User: The target is methylated-DNA--[protein]-cysteine S-methyltransferase: MLELKGTSFQKKVWDAIMNIPKGQVRTYKEIAVSIGHPNAYRAVASACKHNPYPIDIPCHRVVPIAGGLGNYLGVMNCERKKRLLEAEGVDVTLFKCLD
The starting antibody Fv is: VH: QVQLQESGPGLVKPSETLSLTCTVSGGSVSSGFYDWGWIRQPPGKGLEWIGSIFEFEFPYYNPSLKSRVTISVDTSKNQFSLKMNSMTAADTAVYYCARVDDIYSYSTGYYYGDLFDYWGQGTLVTVSS VL: QSALTQPPSVSGAPGQRVAISCTGSSANIGDENGVHWYQQLPRTAPKLLIYGNNKRPSGVPDRFSGSQSGTSASLVITGLQPEDEADYFCQSSLVEEDLEVFGTGTKVTVL

The predicted pose of the binder on its target:
């Protein structure tokens, strides 16, 4: 397994993301609270954007708000994110994609 | 090349709401890769970050201003906007819009935080009775 | 808002070296916080000059350089030229608070 390179904050975010069970999602704010930095929800989004190992660190399980898909790896590609979540058993019919 | 241009009134009366718009060209406010920010500079003084917006729906603000600031995006016009309530003489400043990028080096593991790589030319807003 | 403190002014003759300090705290300058620098020519918008402590965007001459040590950062201008007369601002992020902080600003005067 490759060693993760990042700031202490990014590593906390990535570790929290690795603990999200398959078939579940978390919001940016839920992650921020869980790592002890409740005011840093945009910083969580940035850590997702800079995820060095997509899939191994399952940032597709992180969403901006309940029912929203948001970006995937810093881009508006909600179709790929939607397909990853569907393959894991998440009901994405209630989630919105944005252009 | 991305260009930003502020527009809005140059004069606001005390207690009224400032409303400014930034028009983006050569790029898209809905790209999702960048944030979009507002910074102000009182005449002869330094720069103060007001707030920014990411993923075109999610603003984050300077805590000292948060109670009276709203930042929003209009993707159909490729614009983002600033509303600031309850203006006073202390709010007289040049207002800039800017694109926000963040820099992370995968090879070194350093995350350098946010920076403002493109700025509008600025618009002076005077608060006077 | 956390402060990043800069000297109000520095000056130098053409060809000389000037240095501008940016002093913060462990919350806003450190090993995991990059410092960025902006040049503001008279009556113009700020322009990104240095990012990530020491990196130059395309088009910025190599006579501009930056460094960071401890809770301080420095911008150095060598071979000072008349067109370098401007205001210079440092900036960093308090990532754990979603905050952006600018320094107090330094006016560079070319004698």
């Amino acid at each position: 397994m490759l060693e993760l390179k990042g700031t202490s904050f990014q590593k906390k975010v990535w570790d929290a993301i690795m603990n999200i069970p398959k078939g579940q999602v978390r919001t940016y704010k839920e992650i921020a609270v869980s790592i002890g930095h409740p005011n840093a929800y945009r910083a969580v989004a940035s850590a997702c954007k800079h995820n060095p190992y997509p899939i191994d660190i399952p940032c597709h399980r992180v969403v901006p708000i309940a029912g929203g898909l948001g970006n995937y790896l810093g881009v508006m590609n909600c179709e790929r994110k939607k397909r990853l979540l569907e393959a894991e058993g998440v009901d994405v019919t209630l989630f919105k994609c944005l252009d | 090349q991305v260009q930003l241009q502020e527009s809005g009134p140059g004069l606001v009366k005390p207690s009224e709401t400032l409303s400014l718009t930034c028009t983006v060209s050569g790029g898209s406010v809905s790209s999702g890769f960048y944030d979009w920010g507002w910074i102000r500079q009182p005449p002869g003084k330094g720069l103060e970050w007001i707030g920014s917006i990411f993923e075109f729906e999610f603003p984050y603000y300077n805590p000292s201003l948060k109670s009276r600031v709203t930042i929003s995006v209009d993707t159909s016009k490729n614009q983002f906007s600033l509303k600031m309530n309850s203006m006073t003489a202390a709010d007289t400043a040049v207002y800039y819009c800017a694109r926000v990028d963040d820099i992370y080096s995968y090879s070194t593991g350093y995350y350098y935080g946010d920076l403002f790589d493109y700025w509008g030319q600025g618009t002076l807003v005077t608060v006077s009775s | 808002q956390s402060a990043l403190t800069q000297p109000p002014s520095v000056s130098g003759a053409p060809g000389q070296r000037v240095a501008i300090s940016c002093t913060g705290s462990s919350a806003n300058i450190g090993d995991e916080n990059g410092v960025h620098w902006y040049q503001q020519l008279p009556r113009t918008a700020p322009k990104l000059l240095i990012y990530g402590n020491n990196k130059r965007p395309s088009g910025v001459p190599d006579r501009f350089s930056g460094s960071q040590s401890g809770t301080s950062a420095s911008l150095v201008i060598t071979g000072l030229q008349p067109e370098d007369e401007a205001d210079y601002f440092c900036q960093s992020s308090l990532v754990e608070e979603d905050l952006e902080v600018f320094g107090t600003g330094t006016k560079v005067t070319v004698l």

Expert: All structures and binding effects here are predictions from evaluating modelled interfaces, not measurements.

User: With each chain numbered sequentially, H: marking heavy, L: light and no prefix the target, what do H:F33E and H:I103V do?

Expert: H:Phe33 rests against Lys49 and Gly74, hydrogen-bonding to both through its backbone; H:Ile103 has no lasting contact. Predicted binding is improved, making this the current lead. H:Glu33 keeps only the Lys49 bond, while CDR-H3 loses some polar contacts and gains others with Gly6, Thr7 and Gln10. An acid may suit nearby Lys49, but neither swap is isolated.

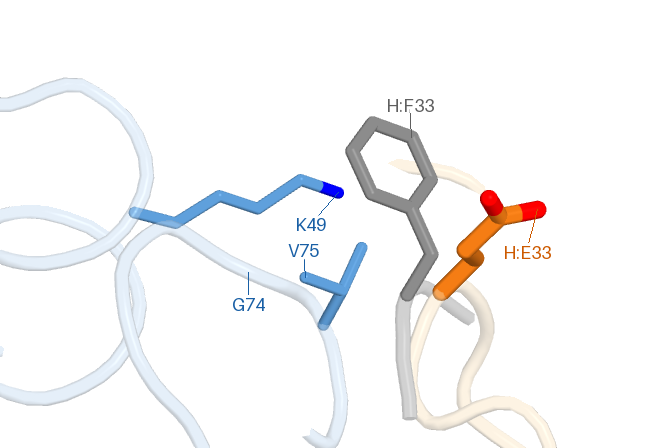
H:F33E, old side chain gray and new orange, with target Lys49, Gly74 and Val75 in blue. Dashes in these pictures mark polar contacts in a single prediction; the text counts only contacts that most of the models share.

User: What about H:Y110K?

Expert: H:Tyr110, in CDR-H3, lies against Gly6 and Thr7. Predicted binding is essentially unchanged, so tyrosine stays. Lysine finds no steady partner, but new hydrogen bonds elsewhere, to His50, Ser46 and Phe9, may compensate.

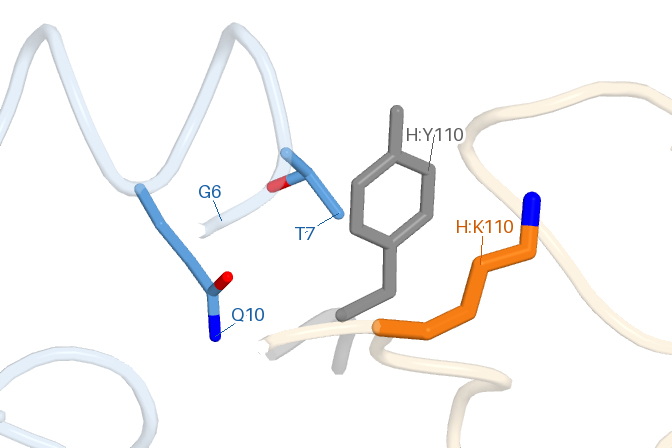
H:Y110K beside target Gly6, Thr7 and Gln10.

User: And H:Y60R with L:E97S?

Expert: H:Tyr60 leans on Arg42, and L:Glu97 hydrogen-bonds to Asn39. Predicted binding is greatly reduced, and the current lead stands. No reliable pose emerges, so repulsion between the new arginine and Arg42 is only a guess.

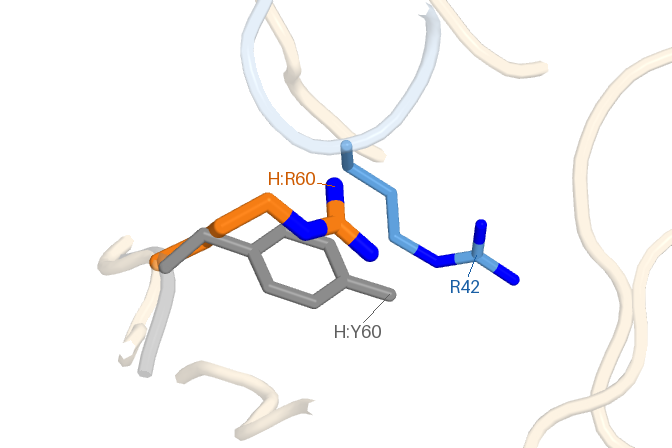
H:Y60R beside target Arg42.

User: How do L:E96Y and L:D98E fare in CDR-L3?

Expert: L:Glu96 touches Phe9 and His37; L:Asp98 hydrogen-bonds to the backbone of Tyr41, Arg42 and Ala43. The modelled interaction gets weaker, so both swaps are dropped. Tyrosine keeps the same partners, but L:Glu98 loses the Ala43 bond and L:Glu97 releases Asn39. The longer acid may fit this backbone less well.

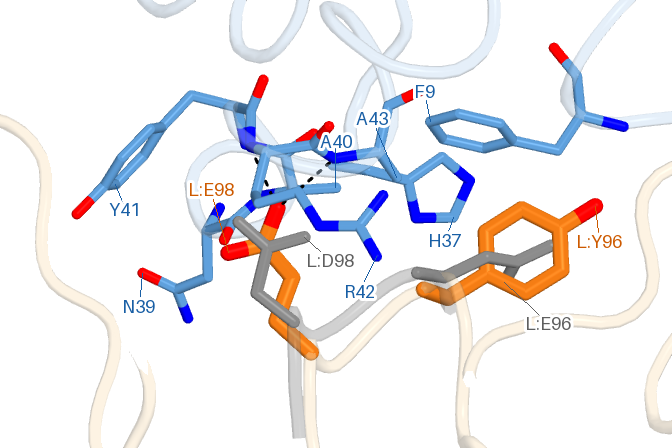
L:E96Y and L:D98E with target Phe9, His37 and Asn39 through Ala43.

User: What does H:F58Q do?

Expert: H:Phe58, in CDR-H2, sits against Pro64, Ile65 and Leu98. The swap is predicted to improve binding and joins the current lead. Glutamine still touches Pro64 and hydrogen-bonds to the Ile65 backbone. Its amide probably suits this loop by meeting a polar group that a phenyl ring cannot satisfy.

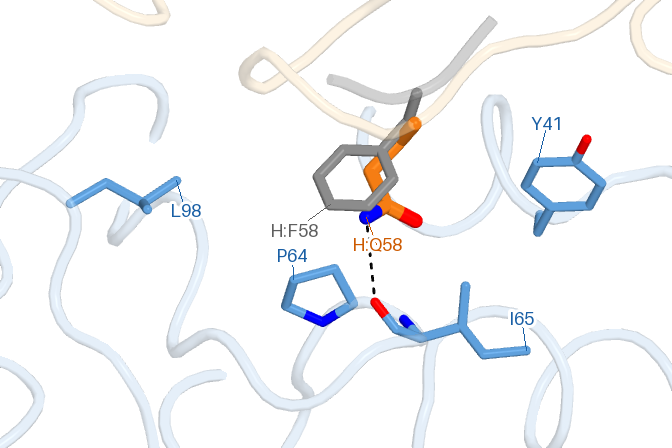
H:F58Q with target Tyr41, Pro64, Ile65 and Leu98.

User: What about H:P59T with L:E96P?

Expert: The H:Pro59 backbone bonds to Tyr41, while L:Glu96 contacts Phe9 and His37. Predicted binding is reduced, and the variant is set aside. Threonine preserves the Tyr41 bond, but L:Pro96 leaves Phe9 and H:Gln58 loses its Ile65 bond. Either loss could contribute.

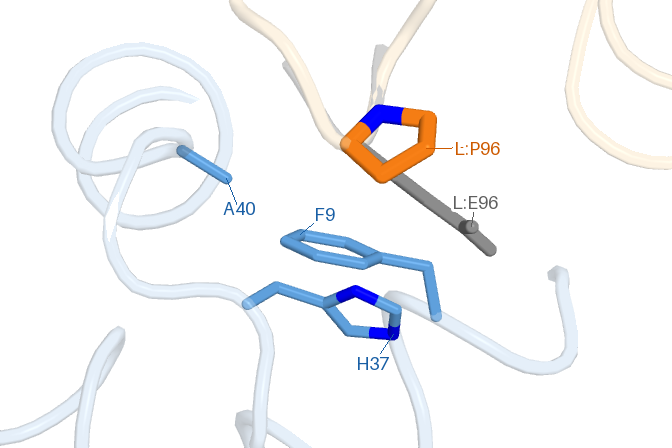
L:E96P near target Phe9, His37 and Ala40.

User: And L:E96P with H:T108S?

Expert: H:Thr108 only grazes Lys5 and Gly6; L:Glu96 again meets Phe9 and His37. The pair is predicted to impair binding and is not kept. Serine stays just as peripheral, while proline loses Phe9, making it the likelier cause.

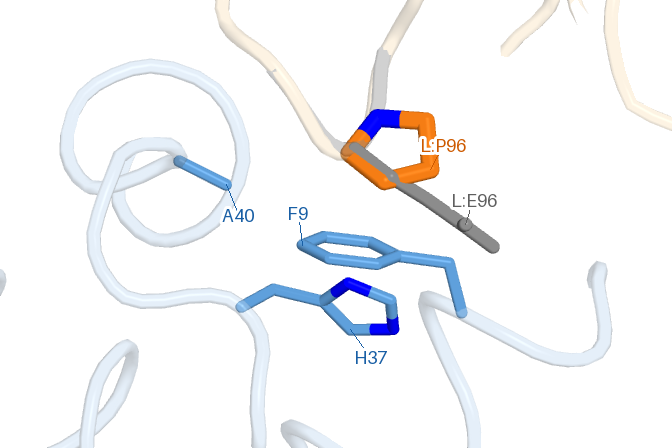
L:E96P with target Phe9, His37 and Ala40.

User: What happens with H:G32R and H:Y104F?

Expert: H:Gly32, in CDR-H1, bonds through its backbone to Asn71, and H:Tyr104 rests on His50. The modelled interaction gets much weaker, so the current lead holds. Phenylalanine retains His50 and adds Gln10. Arginine gives up Asn71 and settles against Met76, which loses its contacts with H:Ser31 and H:Phe56, suggesting crowding.

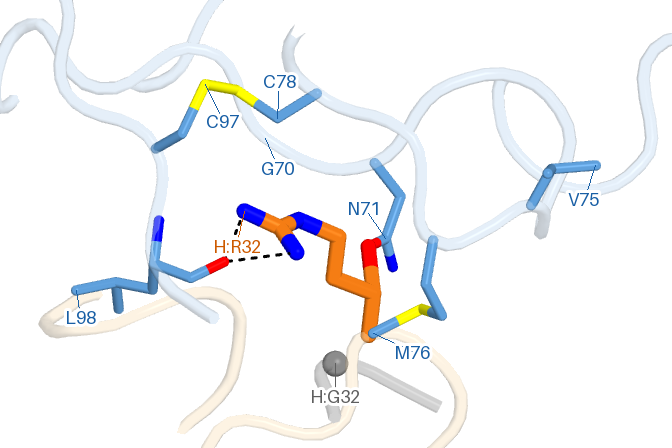
H:G32R among target residues including Asn71, Val75 and Met76.

User: How about H:E33D with H:D35N?

Expert: H:Glu33 now only brushes Lys49 and Gly74, whereas H:Asp35 forms a salt bridge with Arg42. Predicted binding is sharply reduced, and neither swap stays. H:Asp33 makes a backbone bond to Lys49, but neutral H:Asn35 hardly reaches Arg42. The lost charge pairing is the likely cost.

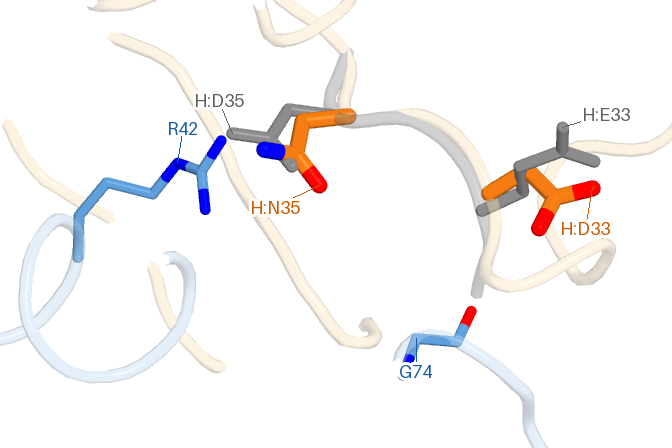
H:E33D and H:D35N with target Arg42 and Gly74.

User: What about H:P59T with L:D98S?

Expert: H:Pro59 bonds to Tyr41, and L:Asp98 holds the backbone from Tyr41 to Ala43. The modelled interaction gets stronger, and this variant becomes the current lead. Threonine keeps the Tyr41 bond, while serine bonds to the backbone of Asn39 and Arg42. Elsewhere, contacts with Val75 and Asp99 appear and the Ile65 bond goes. A small hydroxyl group may fit well here, but the contacts do not clearly explain the gain.

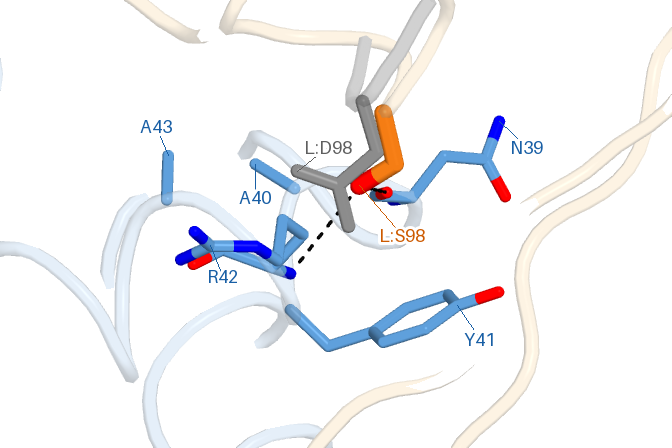
L:D98S beside target Asn39 through Ala43.

User: What do H:T108S and L:E96P do on this background?

Expert: H:Thr108 skims Lys5, and L:Glu96 touches His37. Predicted binding is greatly reduced, so both are discarded. Serine remains marginal, and L:Ser98 loses its Arg42 bond. Proline reaches both Phe9 and His37 this time, so altered loop geometry seems a better general explanation than losing Phe9.

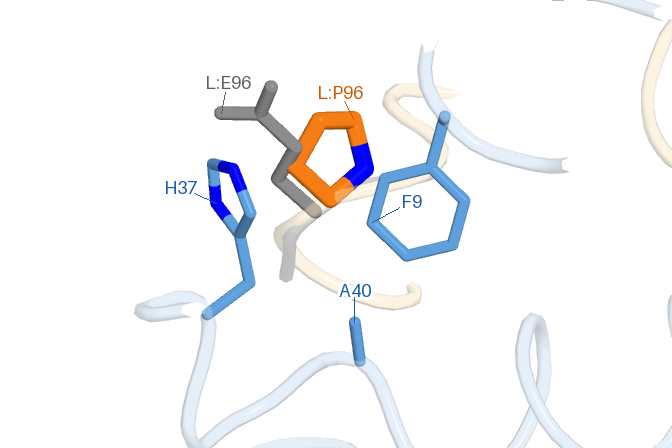
L:E96P alongside target Phe9, His37 and Ala40.

User: And H:D101E with H:G109Y?

Expert: H:Asp101 scarcely meets Lys49, while H:Gly109 shares a backbone hydrogen bond with Gly6. The variant is predicted to impair binding severely and is dropped. Glutamate has no steady contact, and tyrosine trades the Gly6 bond for packing against Lys5 and Pro52. The close backbone approach may need glycine.

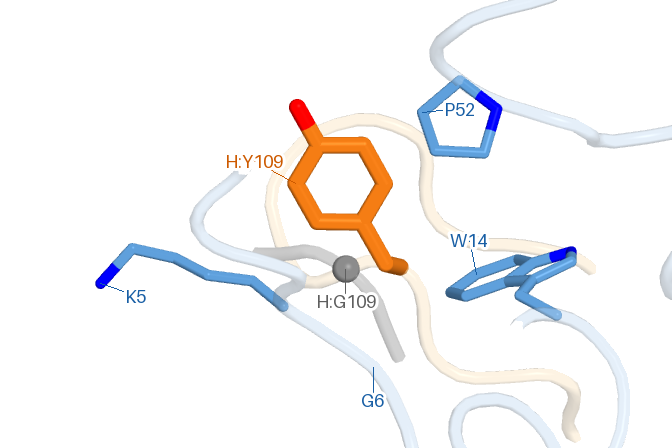
H:G109Y with target Lys5, Gly6, Trp14 and Pro52.

User: How do L:V95I and L:E96P fare?

Expert: L:Val95 sits against Phe9, and L:Glu96 against His37. The modelled interaction gets far weaker, leaving the current lead in place. Isoleucine loses steady contact, and although proline touches Phe9, His37 and Ala40, both L:Glu97 and L:Ser98 release Asn39. Proline's restricted backbone may distort the loop.

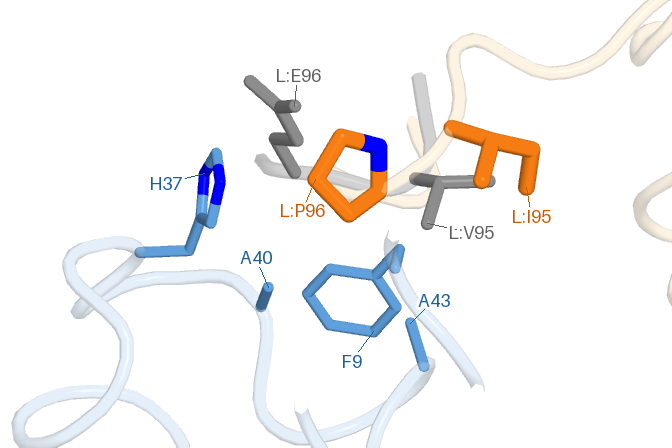
L:V95I and L:E96P with target Phe9, His37, Ala40 and Ala43.

User: What about H:E33L with H:D114Q?

Expert: H:Glu33 now touches Val75, and H:Asp114 forms a salt bridge with Arg42. Predicted binding is heavily reduced, so neither is kept. Leucine merely brushes Lys49 and Gly74, and glutamine barely reaches Arg42. Removing acids from beside this basic patch is probably responsible.

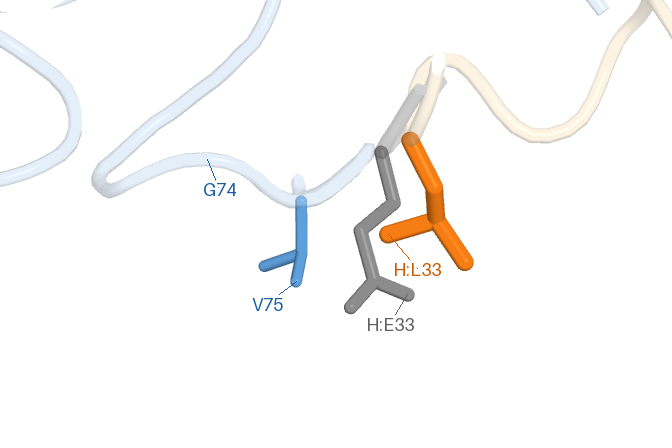
H:E33L near target Gly74 and Val75.

User: And H:D102W with L:S98T?

Expert: H:Asp102 pairs with the charges of Arg42 and Lys49 and hydrogen-bonds to Ser46 and His50; L:Ser98 bonds to Asn39 and Arg42. The modelled interaction gets much weaker, and the variant is rejected. There is no dependable pose, but bulky, uncharged tryptophan is unlikely to replace the aspartate's polar network.

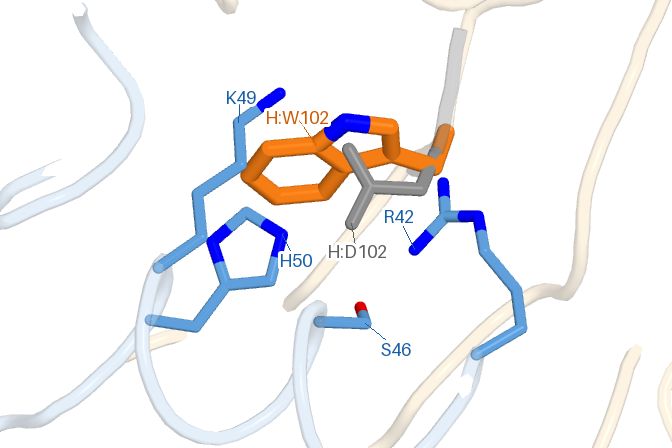
H:D102W overlaid on the earlier design's pose, with target Arg42, Ser46, Lys49 and His50.

User: What do H:F56H and H:Y111L do?

Expert: H:Phe56 nestles against Met76, Leu98 and Asp99, and H:Tyr111 against Ser46. These swaps are predicted to impair binding greatly, so the current lead stays. The pose is too uncertain to assign contacts, though poorer packing at either site is plausible.

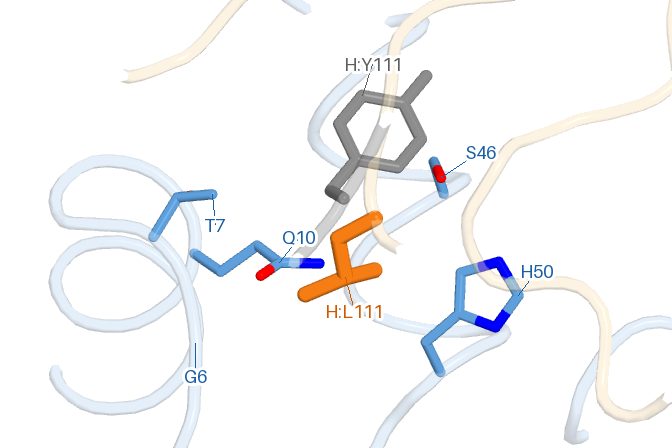
H:Y111L overlaid on the earlier design's pose, near target Gln10, Ser46 and His50.

User: How about L:V95I with L:E96F?

Expert: L:Val95 contacts Phe9, and L:Glu96 contacts His37. Predicted binding is about unchanged, and the current lead is retained. Isoleucine only grazes Ala40 and Ala43, while phenylalanine covers Phe9 and His37 and makes a backbone bond with Ala40, perhaps compensating. The earlier L:V95I variant differs only in having proline here, which implicates proline in that decline.

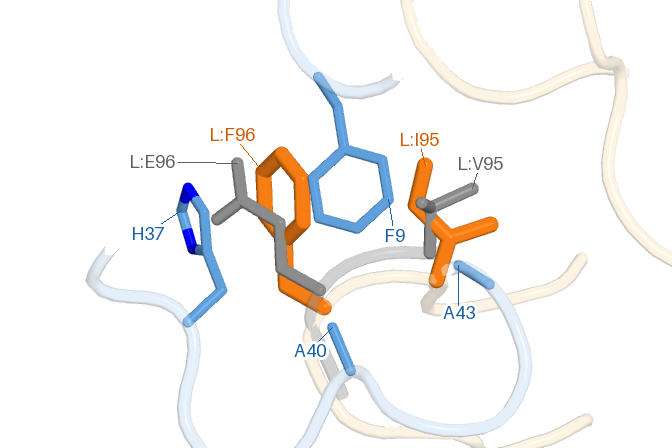
L:V95I and L:E96F with target Phe9, His37, Ala40 and Ala43.

User: Which design is best overall, and what does this target want?

Expert: The current lead carries H:F33E, H:F58Q, H:P59T, H:I103V and L:D98S, and its predicted binding is greatly improved over the start: VH: QVQLQESGPGLVKPSETLSLTCTVSGGSVSSGEYDWGWIRQPPGKGLEWIGSIFEFEQTYYNPSLKSRVTISVDTSKNQFSLKMNSMTAADTAVYYCARVDDVYSYSTGYYYGDLFDYWGQGTLVTVSS VL: QSALTQPPSVSGAPGQRVAISCTGSSANIGDENGVHWYQQLPRTAPKLLIYGNNKRPSGVPDRFSGSQSGTSASLVITGLQPEDEADYFCQSSLVEESLEVFGTGTKVTVL

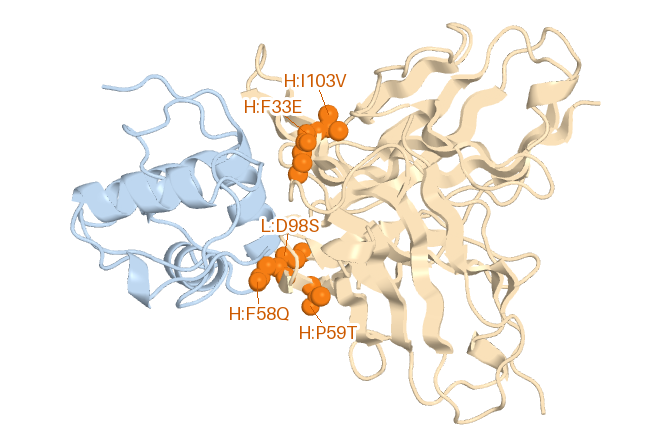
The final complex, target pale blue and binder pale orange, with changed side chains as orange spheres.

The predictions favor acids around the target's basic helix: H:Asp35, H:Asp102 and H:Asp114 all pair with Arg42, and H:Asp102 also with Lys49. Aromatic packing surrounds them, from H:Phe54, H:Phe56, H:Tyr60, H:Tyr104 and H:Tyr111. Polar side chains appear to suit H:33, H:58 and L:98, though only the gain from H:Gln58 is isolated. H:110 tolerates lysine.

They also favor keeping H:Gly32 and H:Gly109, whose backbones bond to the target, and the CDR-L3 hydrogen bonds to Asn39. They argue against proline at L:96 and, less directly because those swaps come in pairs, against neutralizing the acids, placing positive charge beside Arg42 or replacing those glycines with bulky residues.